Designing a minibinder against a DUF3253 domain-containing protein from Alphaproteobacteria

Target sequence: MTAPMSEDAKKTHKPDPITERILAMIADGKSVTPQEVAQAFYKDIKTPTMSPDGWHKYLTAVRQQAIHLARLGQLEITRKGEPVDPNNFKGVVRLRKVQAPLP

Starting binder: NKIIEYQKIVYDYYDKHEETEEEEKLLDELNDAEMKYANDDKAYNREVGKLLEKLIKLIEKKLQ

Here is the predicted structure of the unmutated complex.
Amino acid sequence: MTAPMSEDAKKTHKPDPITERILAMIADGKSVTPQEVAQAFYKDIKTPTMSPDGWHKYLTAVRQQAIHLARLGQLEITRKGEPVDPNNFKGVVRLRKVQAPLP
Amino acid sequence: NKIIEYQKIVYDYYDKHEETEEEEKLLDELNDAEMKYANDDKAYNREVGKLLEKLIKLIEKKLQ
């Protein structure tokens, strides 16, 4: 068996660009909406020919990455400042850094 | 841009204040519309904009 390929290439440890944006935006303790993430991400990738309103096309991807990260314990999805179940939530939510548990 | 401004007002307000039953329904409808029309610029602006304007009017009424 020769050296395995593609698995290490798949795991070059390049994070998803939306994941990078989410984690960067919450790193200082700020709480942000998925809409704000999509807007900031779009601003980074937008060229002059792209629609100025195209940011909302990324809302589903932002939400999916946020759910994935919350399942991994790397962020909290919150509503009114309280963590919600990433597998079952509704309404307007925010994303924030995981809070240290109280003793 | 108008949508972004209204979203910020609405989301910041309801992060700190309790919503009425009417406002809770409108916030749920807002979330559903944002997902439903995510890939249609005109429908997003129209339908999400309508819901944001309703919520803004309710907030303004409270702030008088």

Every structure and effect on binding here is a model's prediction, plausible but never measured.

1. With Y44M in place, predicted binding falls sharply. Tyr44, on the binder's third helix, lies against the target's Trp55, His56 and Leu59, whereas methionine reaches only His56. Binder residues Tyr11, Ala38 and Asp41 also lose hydrogen bonds. A broad aromatic ring probably covers this patch in a way that a thin, flexible chain cannot.

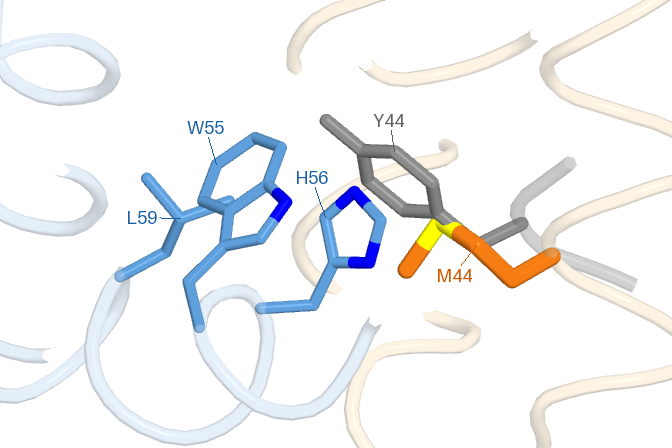
Y44M beside target Trp55, His56 and Leu59, with the old side chain gray, the new one orange and target residues blue. In every panel, a dashed line is a polar contact in that particular model; a bond that most other predictions lack is treated as absent in the text.

2. Against the target, the D41V variant is predicted to perform on par with the working design, which is still the starting sequence. Asp41, also on helix 3, hydrogen-bonds to the target's Ser51 and His56. Valine gives up those bonds but stays against His56, so they seem dispensable. The mutation is not kept.

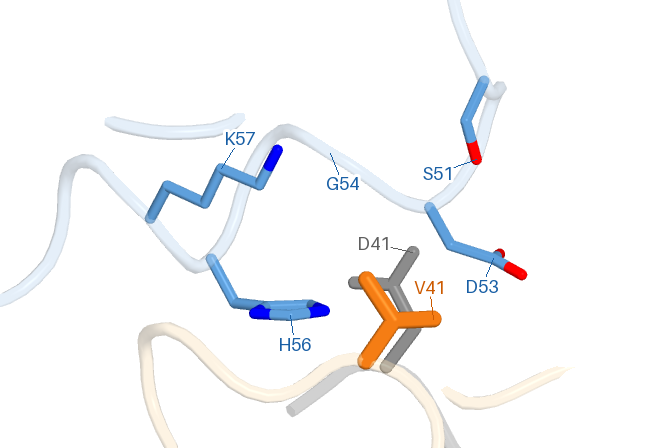
D41V with target Ser51, Asp53, His56 and Lys57.

3. Swapped into the working design, I4H impairs predicted binding. Ile4, early in helix 1, rests against the target's Gln39 and Trp55. Histidine forms a hydrogen bond to Gln39 but leaves Trp55, and the binder's Gln7 loses its own bond to Gln39. Nonpolar contact with the tryptophan seems worth more than the new polar link.

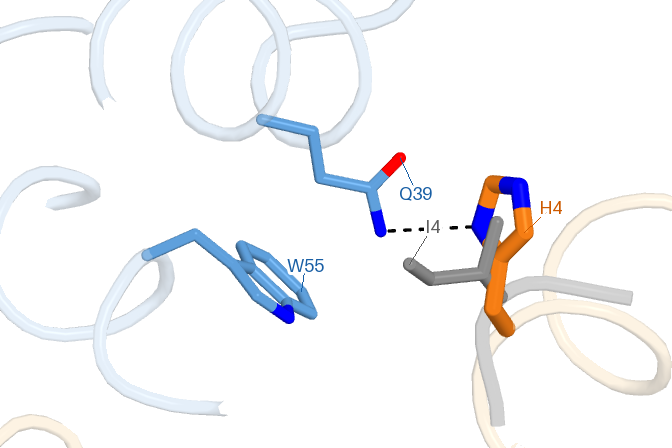
I4H next to target Gln39 and Trp55.

4. After Y37T, the modelled complex holds about as well as before. Tyr37, on helix 2, only grazes the target's His56, and threonine makes no lasting contact. Binder Gln7 loses its bond to Gln39 and Asp41 fits less closely against His56, at no evident cost. This ring looks peripheral, and with nothing gained, Tyr37 stays.

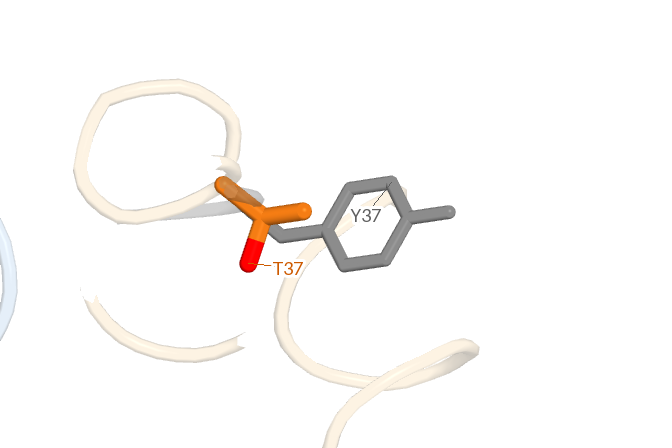
Y37T, with no target residue near enough to draw.

5. With D15N in place, binding is expected to fall. Asp15, on helix 1, forms a salt bridge with the target's Arg94. Asparagine still touches the arginine but cannot pair with its charge, and the backbone of binder Tyr11 loses its hydrogen bond to Arg94 too. Since the two side chains are so similar in size, the negative charge is probably what matters.

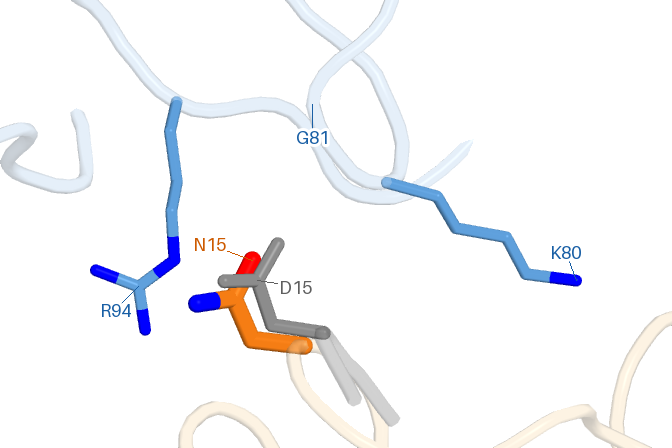
D15N among target Lys80, Gly81 and Arg94.

6. The Y11W variant is predicted to outperform the working design. Tryptophan keeps this helix 1 position's contacts with the target's Thr33, Gln35 and Val92, and trades a backbone hydrogen bond to Arg94 for a bond to the backbone of Val93. The binder's Tyr14 now meets Val92, and the backbones of Tyr14 and His17 bond to target Lys80, while Gln7 and Glu34 lose some contact. The larger ring, with its NH donor, may seat this helix better. Y11W is carried forward.

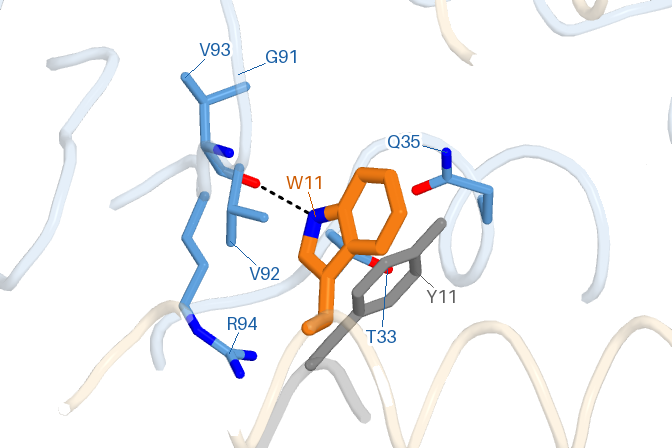
Y11W with target Thr33, Gln35, Val92, Val93 and Arg94.

7. Introduced into the new working design, E18R impairs predicted binding. Glu18, in the loop after helix 1, only brushes the target's Lys80, as does arginine, but the backbone bond from binder Tyr14 to Lys80 disappears. A positive charge beside that lysine is likely unwelcome even without close contact.

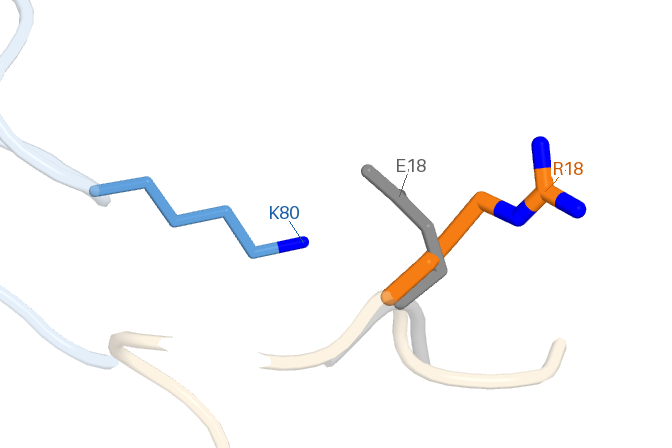
E18R near target Lys80.

8. Owing to V10K, the modelled complex weakens greatly. Val10, on helix 1, makes only glancing contact with the target's Val92. Lysine sits closer, binder Trp11 reaches Pro34, and Glu18 pairs with Lys80. However, binder Tyr14 and His17 lose their backbone bonds to Lys80, and Glu34 loses its bond to Gln35. A long, charged side chain may shift how the helix sits.

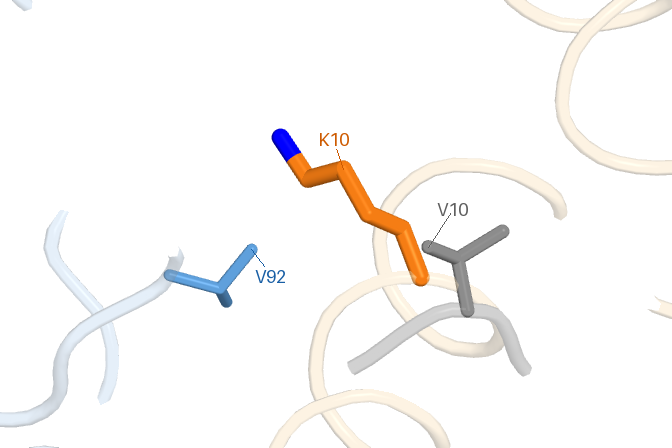
V10K beside target Val92.

9. With V10L in place, predicted binding falls, though less steeply. Leucine makes no consistent contact with the target. Binder Trp11 picks up Arg94 and Met35 picks up Arg63, but the Tyr14 and His17 bonds to Lys80 vanish again. Because an uncharged replacement also costs something, the compact shape of valine seems to matter, with lysine's charge perhaps adding to its penalty.

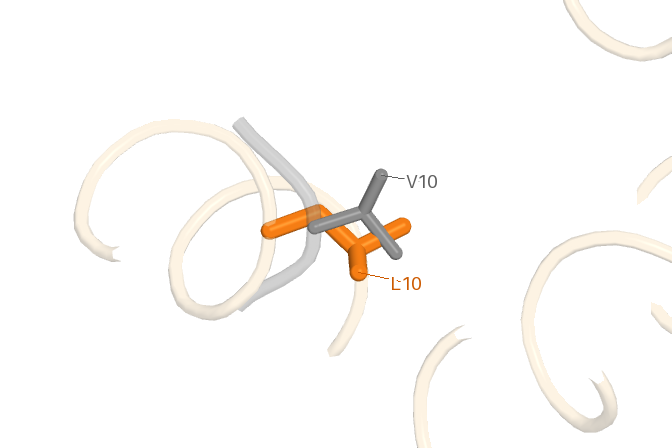
V10L, shown with no target residue in range.

10. The Y14E variant is predicted to perform far worse than the working design. Tyr14, on helix 1, covers the target's Val92 and bonds to Lys80 through its backbone. Glutamate abandons both for a salt bridge with Arg94. Binder Trp11 also loses its bond to Val93, and Glu19 its pairing with Lys80. The new bridge apparently cannot make up for the ring and the arrangement it supports.

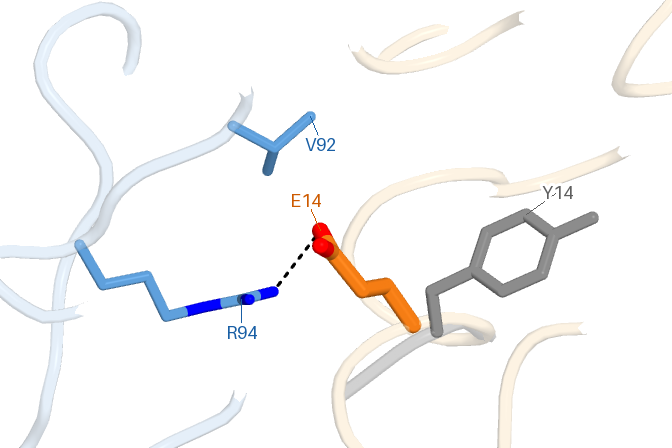
Y14E with target Val92 and Arg94, the old binder overlaid on the new pose.

11. Swapped into the working design, I4V leaves predicted binding essentially unchanged. Valine keeps the isoleucine's contacts with the target's Gln39 and Trp55, and the loss of binder His17's bond to Lys80 has no clear cost. Taken with I4H, this suggests that a branched nonpolar side chain suits the site, with some latitude in length. Ile4 is retained.

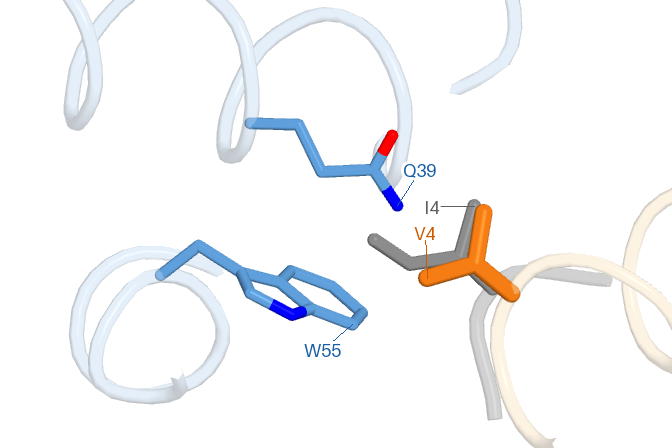
I4V next to target Gln39 and Trp55.

12. Owing to E18K, the complex weakens in the model. Like glutamate and arginine before it, lysine scarcely reaches the target's Lys80. Elsewhere, binder Met35 gains contact with Arg63, and Ala38 a bond between its backbone and that of Lys57, so the contacts alone do not explain the drop. Both basic replacements do worse, which points to repulsion or the loss of a helpful negative charge.

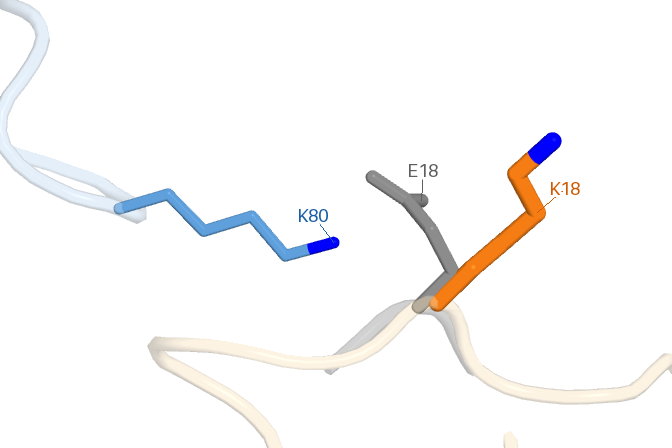
E18K near target Lys80.

13. With A38V in place, expected binding falls. Ala38, in the turn between helices 2 and 3, hydrogen-bonds through its backbone to the target's His56. Valine preserves that bond, and binder Met35 gains contact with Arg63. The contacts offer no explanation, although a branched side chain may fit the turn poorly.

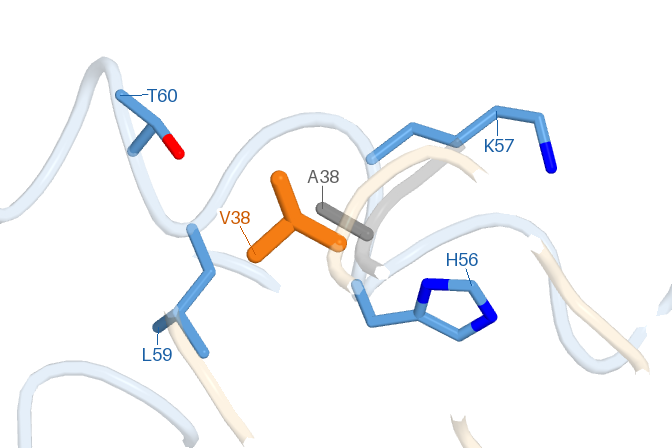
A38V with target His56, Lys57, Leu59 and Thr60.

14. Against the target, the D28V variant is predicted to do worse than the working design. Asp28, on helix 2, lies against the target's Lys90 and forms a salt bridge with it, while valine hardly reaches it. Binder Glu18 gains a bridge to Lys80, but Tyr14 loses its bond there. The likely cost is the missing charge partner for Lys90.

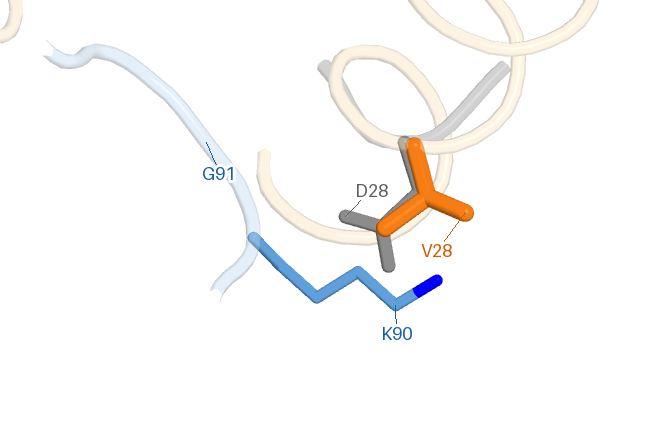
D28V beside target Lys90 and Gly91.

15. Placed in the working design, E19M severely impairs predicted binding. Glu19, in the loop after helix 1, forms salt bridges with the target's Arg79 and Lys80. Methionine merely leans against Arg79, and the backbone bonds from binder Tyr14 and His17 to Lys80 go as well. The carboxylate appears to anchor the binder to this basic loop.

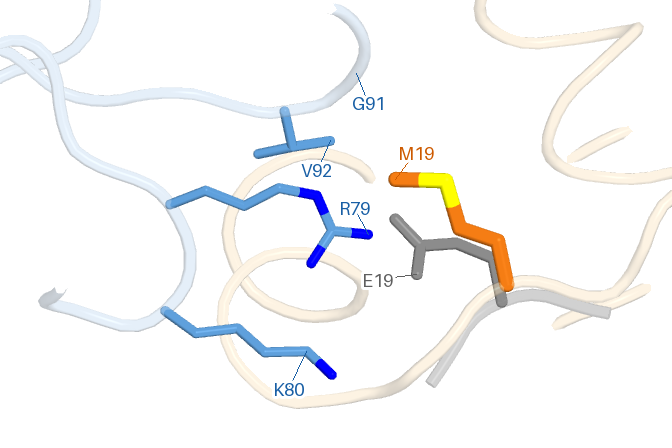
E19M with target Arg79, Lys80, Gly91 and Val92.

16. Owing to K16E, the modelled complex strengthens. Neither lysine nor glutamate at this spot, at the end of helix 1, makes sustained contact with the target. Its neighbours do gain: binder Asp15 bonds to the backbone of target Lys80, and Glu18 settles against that lysine. Reversing the charge plausibly draws this stretch toward the target's basic surface. K16E is kept.

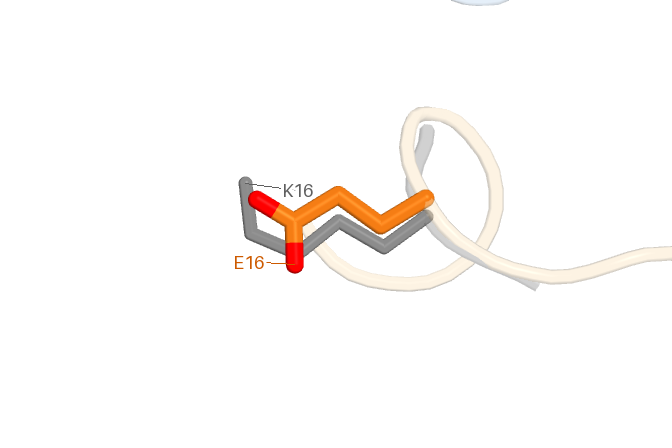
K16E, with no target residue close enough to appear.

The best design overall carries Y11W and K16E. It is predicted to bind far better than the starting binder, and its interface is modelled with confidence.

Final binder: NKIIEYQKIVWDYYDEHEETEEEEKLLDELNDAEMKYANDDKAYNREVGKLLEKLIKLIEKKLQ

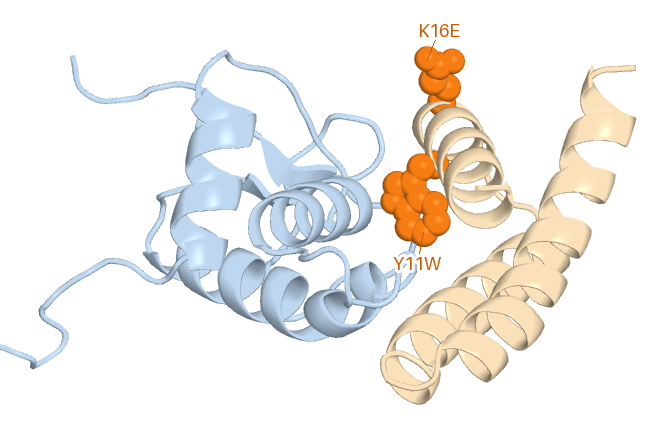
The final complex, with the target pale blue, the binder pale orange and the side chains changed from the start as orange spheres.

So what does this target want? The predictions favor aromatic rings at three binder positions: tryptophan at 11, against the target's Thr33, Gln35 and Val92 and bonded to the Val93 backbone; tyrosine at 14, over Val92; and tyrosine at 44, against Trp55 and His56. Position 4 does well with isoleucine or valine, and positions 10 and 38 with their small original residues, valine and alanine.

They also favor negative charge facing the target's basic residues. Binder Glu19 pairs with Arg79 and Lys80, Asp15 with Arg94, and Asp28 appears to help through Lys90. Glutamates at 16 and 18 seem useful even with little direct contact. Positions 37 and 41 each tolerate the one replacement tried.

The changes to avoid, going by these models, are basic residues at 16 or 18, neutralizing 15, 19 or 28, histidine at 4, extra bulk at 10 or 38, and giving up the ring at 14 or 44, even in exchange for a salt bridge at 14.